# Minibinder changes against a bacterial RidA family protein

Target sequence: MSARVSFGLPIGFIAADITITLPRTPTERSSFCTSYAKDRGHGTEEVPGMIDLTLSGGGRFEAAGNYARLRRVGDHVFVAGTTAVEPSGRLHAPGDTYAQTRFVFDRIARLLDEAGATMADVVRTRAYLSDLSQAGEYVRAHGEVFAGIQPVATAVQAGLTMPGMMVEIEVDAIVRPREKN

Starting binder sequence: MKSKRFRLFVLLDGNIYISAADEDDDEFIPIEDPEDMSKEEKKDVMEVMKIAEPIVKKIIRNRKF

Computed backbone of the complex, before any changes:
Amino acid sequence: MSARVSFGLPIGFIAADITITLPRTPTERSSFCTSYAKDRGHGTEEVPGMIDLTLSGGGRFEAAGNYARLRRVGDHVFVAGTTAVEPSGRLHAPGDTYAQTRFVFDRIARLLDEAGATMADVVRTRAYLSDLSQAGEYVRAHGEVFAGIQPVATAVQAGLTMPGMMVEIEVDAIVRPREKN
Amino acid sequence: MKSKRFRLFVLLDGNIYISAADEDDDEFIPIEDPEDMSKEEKKDVMEVMKIAEPIVKKIIRNRKF
Repeated sequence: MSARVSFGLPIGFIAADITITLPRTPTERSSFCTSYAKDRGHGTEEVPGMIDLTLSGGGRFEAAGNYARLRRVGDHVFVAGTTAVEPSGRLHAPGDTYAQTRFVFDRIARLLDEAGATMADVVRTRAYLSDLSQAGEYVRAHGEVFAGIQPVATAVQAGLTMPGMMVEIEVDAIVRPREKN
Repeated sequence: MKSKRFRLFVLLDGNIYISAADEDDDEFIPIEDPEDMSKEEKKDVMEVMKIAEPIVKKIIRNRKF
């Protein structure tokens, strides 16, 4: 990344909104002043290096509906319902639950990667299936994707927004503390 | 007083806009002119950019054709 910091207010589509809280330079006396300036009932101290991240997916309706593709607050990551609609607007593999499920989890993996998480951090999946006669195909794909990870899971039948759309999936993840070199 | 919190807006073209809030302030103020930053603020902005860099690089990389 070259020096591409711009100054002033953003103009254009915002892909990500990131708040980073830096620890104060610690001194033995700083905590006293901070405590006194804030009256009784002050909450927890801010966590050093906390990240609050909002990712946008490029959809125009996200702004109208005030929702995000992904939210990360500290170590907790939430991925919005994701379907097999390609960036072109074309539906991937219409009618094929297995292929669409693999496509969706690949997309979710890329979103998690952008947020500093991995599929290994996923603790919960929720799926909305349009055709329960293919539920075995969903289970097969999920099992392959989450081998060795074992998130809790729910799958239910639901009407989806396009003919041939078989799945919509959302996930929750909790980022593990990073091991360093 | 050093700024404690920084807010970054990442655009798809790779531009990053940054705002800062003092530790006892809950309103983020855009950095309008880099010449107005103190030496301490410049150091903090550099640290924030290092923390954000892996995320920003992945967003740009994953969303380019």

The target was a bacterial RidA family protein. The site ran along target strand A15–L22 and its adjoining loops, and extended to strand residues I51, L53 and L55 and a helix bearing D113 and E114. The 65-residue binder paired its first strand with target A15–L22, while its helix reached from target L22 to the acidic pair. All structures and outcomes were computed rather than measured, so the effects on binding are predictions untested by experiment.

## The paired strand and its flanking loops

The first candidate, S3G/L12E, was superior to the starting design by the score and was carried forward. Binder L12, in the loop after the first strand, had rested against target F13 and A15. E12 kept the F13 contact and added a backbone hydrogen bond to it, while binder G3 only grazed the target. Extended strand pairing may have helped, although neither change was tested alone.

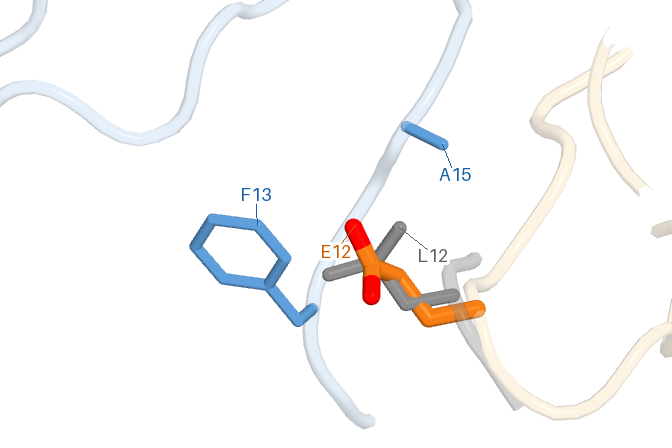
Binder L12E beside target F13 and A15, with the old side chain gray, the new one orange and target residues blue. Here and below, any dashes link polar atoms that lie close in one sampled model; the description keeps to bonds found in a majority of the models.

With F6Y/I59T, computed binding went down, and the candidate was dropped. Binder Y6 preserved the backbone bond to target I20 and the contact with L22. In the binder helix, I59 had lain against target L55 and E114, which the smaller, polar threonine scarcely reached. This lost packing was the likelier cause.

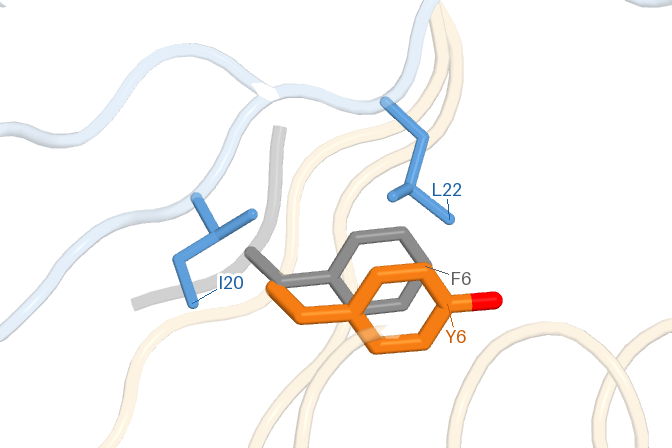
Binder F6Y with target I20 and L22.

R5K/E12K/E23D scored about level with the best design so far and was not kept. Binder K5 lay against target T21 as arginine had, and the shorter D23 gave up a salt bridge to target R24. Binder K12 retained both interactions with target F13 despite its reversed charge, suggesting that glutamate itself was not required there.

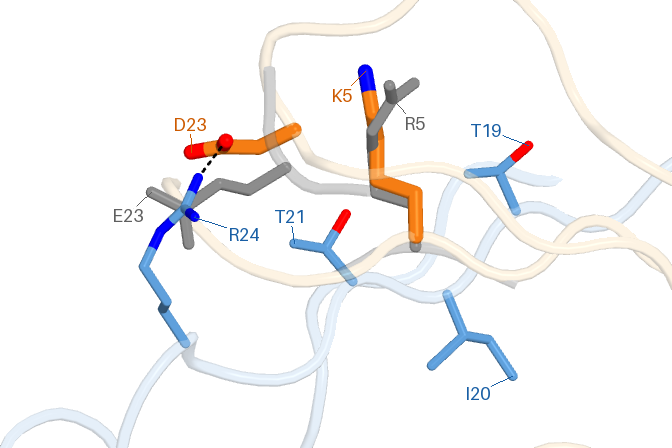
Binder R5K and E23D near target T19, I20, T21 and R24.

## The helix face

E32I/K58D was predicted to destabilize the complex severely and was discarded. Binder loop residue I32 gained a contact with target G8. In the helix, K58 had formed a salt bridge with target D113, whereas D58 set one carboxylate against another. Replacing attraction with repulsion probably outweighed the new loop contact.

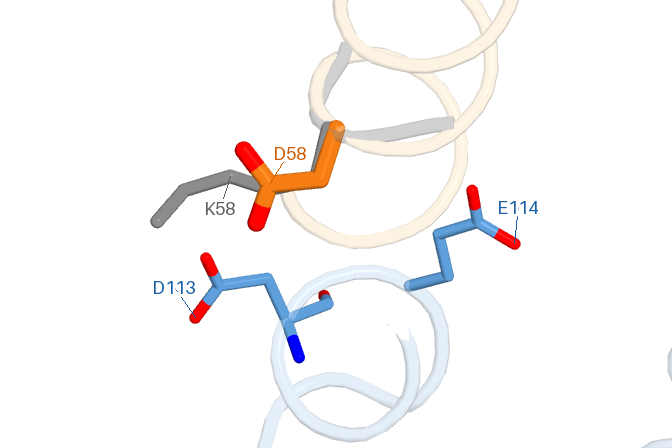
Binder K58D facing target D113 and E114.

Computed binding went up with R5K/V48A/K58R, which became the best design so far. Binder R58 maintained the salt bridge to target D113, and K5 still touched target T21. Binder V48 had contacted target I20 and L22; alanine kept only I20, which binder A52 now also reached. The smaller side chain may have let the helix settle differently, but the gain could not be assigned to one change.

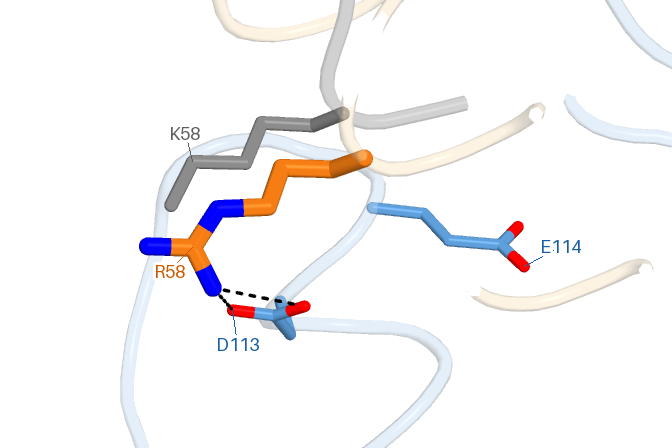
Binder K58R facing target D113 and E114.

## Side chains along the strand

F9M/E53K left computed binding essentially unchanged and was not adopted. Binder F9, on the paired strand, had covered target P10, I14 and D17, and methionine kept P10 and I14. Binder helix position 53 went from marginal contact to none that persisted. An aromatic ring appeared dispensable at position 9.

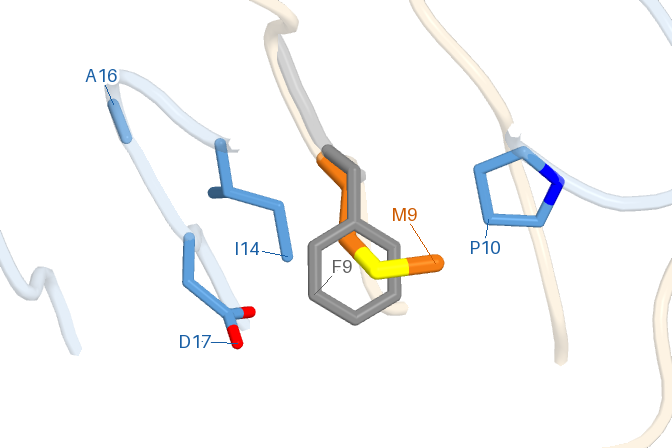
Binder F9M among target P10, I14, A16 and D17.

F6Y/L8V/E53K also made little difference to the score and was set aside. Binder Y6 and V8 held the backbone bonds to target I20 and I18, respectively, and K53 made no lasting contact. Tyrosine being tolerated here pointed further to I59T as the source of the earlier decline.

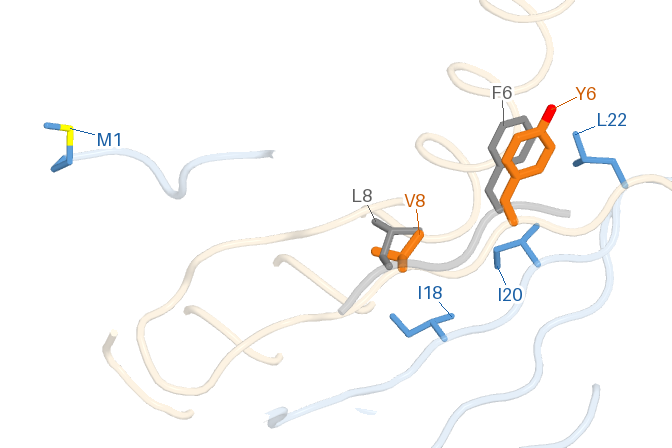
Binder F6Y and L8V with target M1, I18, I20 and L22.

For K4D/E32Q, predicted stability stayed about the same, so the best design so far stood. Binder D4 kept the backbone bond to target L22 and gained contact with R24, though without a salt bridge. Binder Q32 remained at the fringe, near target F7 and G8.

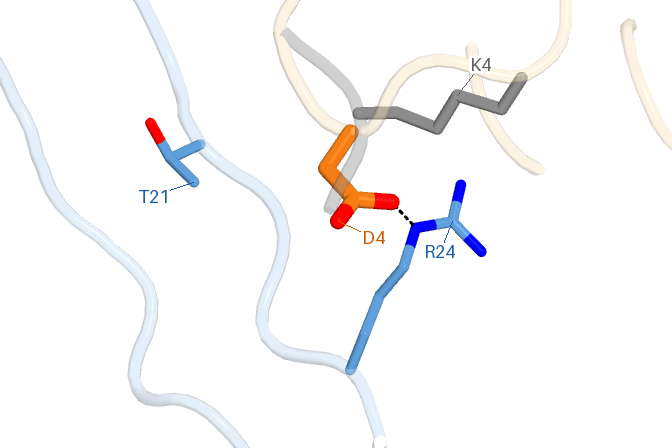
Binder K4D near target T21 and R24.

## The helix and the second strand

I55T/R58Y was far inferior by the score and was dropped. Binder T55 still touched target I51 and L53, but brought a hydroxyl to that hydrophobic surface. Binder Y58 lay against target D113 and E114 without the salt bridge, and binder N62 lost its hydrogen bond to D113. As with K58D, a large decline accompanied removal of the positive charge, although I55T may have contributed.

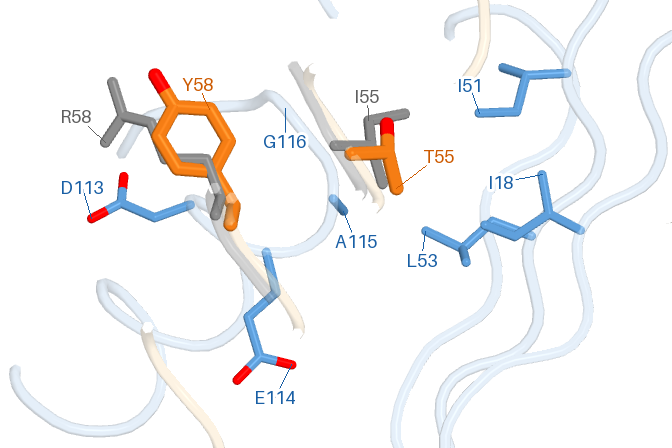
Binder I55T and R58Y with target I18, I51, L53 and D113–G116.

F9L/Y17K was predicted to stabilize the complex and became the new best design. Binder L9 kept contact with target I14 and D17 but released P10. On the binder's second strand, Y17 had touched target S6, L9 and P10, whereas lysine made no steady contact. Binder F65 gained a contact with target A15, but the changed contacts, mostly losses, did not readily explain the improvement.

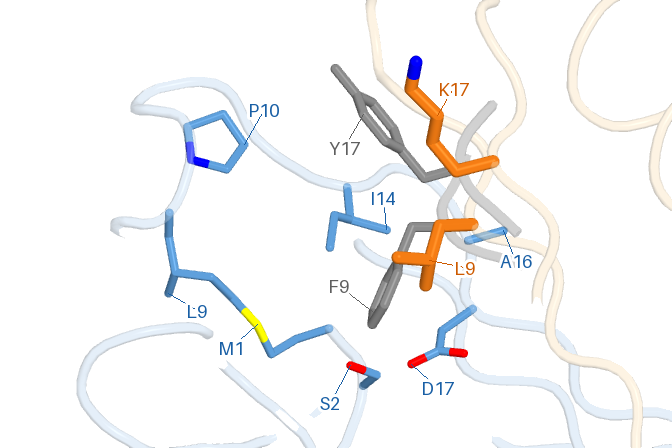
Binder F9L and Y17K near target M1, S2, L9, P10, I14, A16 and D17.

## The strand edge and the helix end

M1V/F6M/I59L had no clear effect on computed binding and was not retained. Binder position 1 stayed peripheral, and M6 reproduced the contacts with target I20 and L22, though binder A48 and A52 lost touch with I20. Unlike threonine, binder L59 still met target L55 and E114, consistent with a preference for a sizeable hydrophobic side chain.

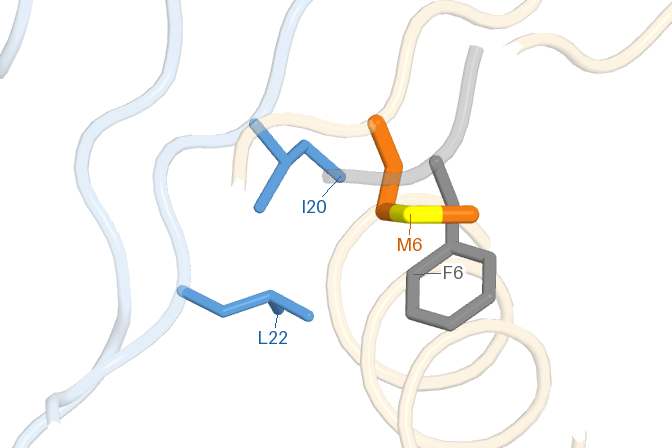
Binder F6M with target I20 and L22.

The score for L11E/N62H was comparable to that of the best design so far, which remained in place. Binder L11 had rested on target I14, which glutamate only brushed. Near the helix end, binder H62 preserved asparagine's hydrogen bond to target D113 and contact with E114, and added packing against R110 and D113. A loss and a gain may have offset each other.

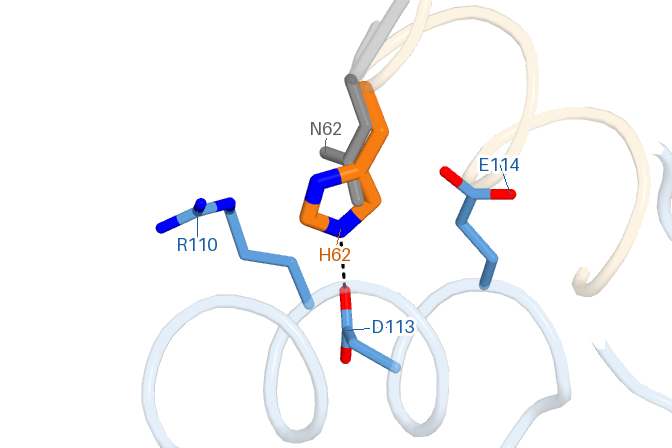
Binder N62H with target R110, D113 and E114.

Computed binding fell sharply with L8Q/L11I, and the candidate was rejected. Binder L8 had bonded to the backbone of target I18, and L11 had contacted target I14. The variant could not be placed reliably on the target, so its contacts were unknown. Since valine had been tolerated at position 8, polar glutamine may have disturbed the strand or fold, but L11I could not be excluded.

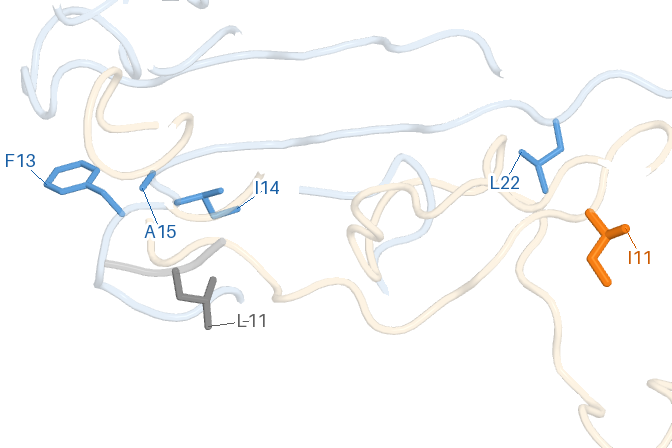
Binder L11I, laid onto the earlier design's pose, with target F13, I14, A15 and L22.

E12V/E23D was roughly neutral by the score and was not carried forward. Binder V12 lost contact with target A15 but kept both interactions with F13, while binder position 23 shifted from target T21 to R24. Acidic, basic and hydrophobic residues had now all supported the backbone bond at position 12.

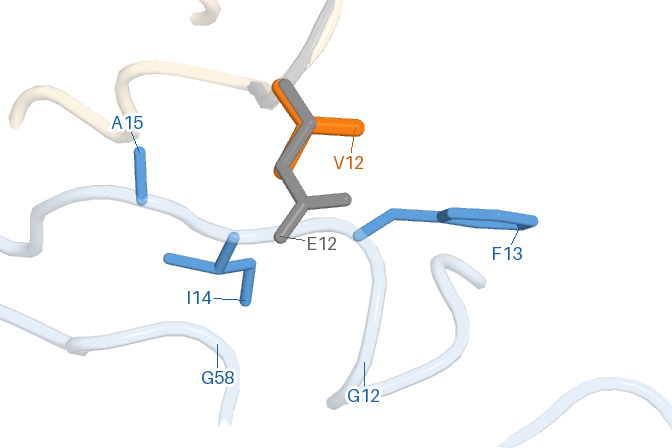
Binder E12V near target G12–A15 and G58.

K4R/R7L/L11Y was predicted to destabilize the complex and was discarded. Binder R4 kept the backbone bond to target L22, and Y11 still touched target I14. Binder L7 lay against target D17 but could not replace arginine's salt bridge. That missing charge pair was a plausible cause, though binder F65 also lost contact with target A15.

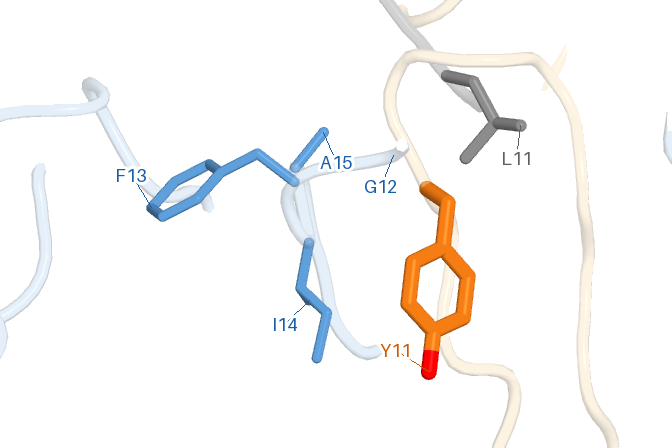
Binder L11Y beside target G12, F13, I14 and A15.

N62H/F65L raised computed binding and was kept. Binder H62 again added packing against target R110 and D113 while preserving the hydrogen bond. At the binder's C terminus, F65 had rested on target A15, which leucine hardly reached. The broader histidine contact may have helped, but N62H had been neutral alongside L11E, so its own share remained uncertain.

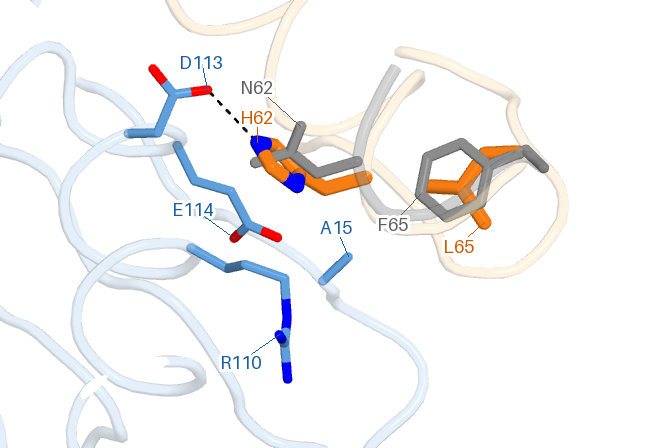
Binder N62H and F65L with target A15, R110, D113 and E114.

## The assembled interface

The best design overall carried S3G/R5K/F9L/L12E/Y17K/V48A/K58R/N62H/F65L. It was far superior to the start by the score, and its interface was predicted with confidence.

Its sequence was: MKGKKFRLLVLEDGNIKISAADEDDDEFIPIEDPEDMSKEEKKDVMEAMKIAEPIVKRIIRHRKL

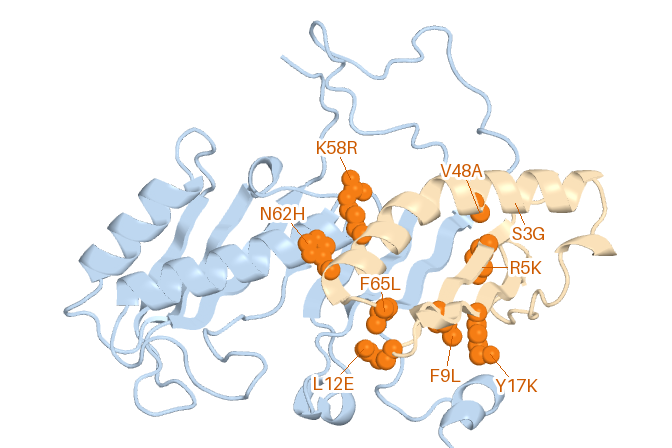
The whole complex, with the target pale blue, the binder pale orange and side chains that differ from the start as orange spheres.

The predictions favored a binder strand paired through positions 4, 6, 8, 10 and 12 with the target backbone from L22 to F13. Side chains could vary at binder positions 4 and 12, while 6, 8 and 9 accepted several largely hydrophobic residues. Arginine at binder position 7 complemented target D17.

On the binder helix, the predictions favored alanine at 48 over target I20, isoleucine at 55 against target I51 and L53, and isoleucine or leucine at 59 against target L55. The acidic target pair D113 and E114 was best met by lysine or arginine at binder position 58, supported by R61, R63 and a hydrogen-bonding residue such as histidine at 62. The changes to avoid, all inferred from combined substitutions, were removal of the positive charge at binder position 7 or 58 and polar replacements at 8, 55 or 59.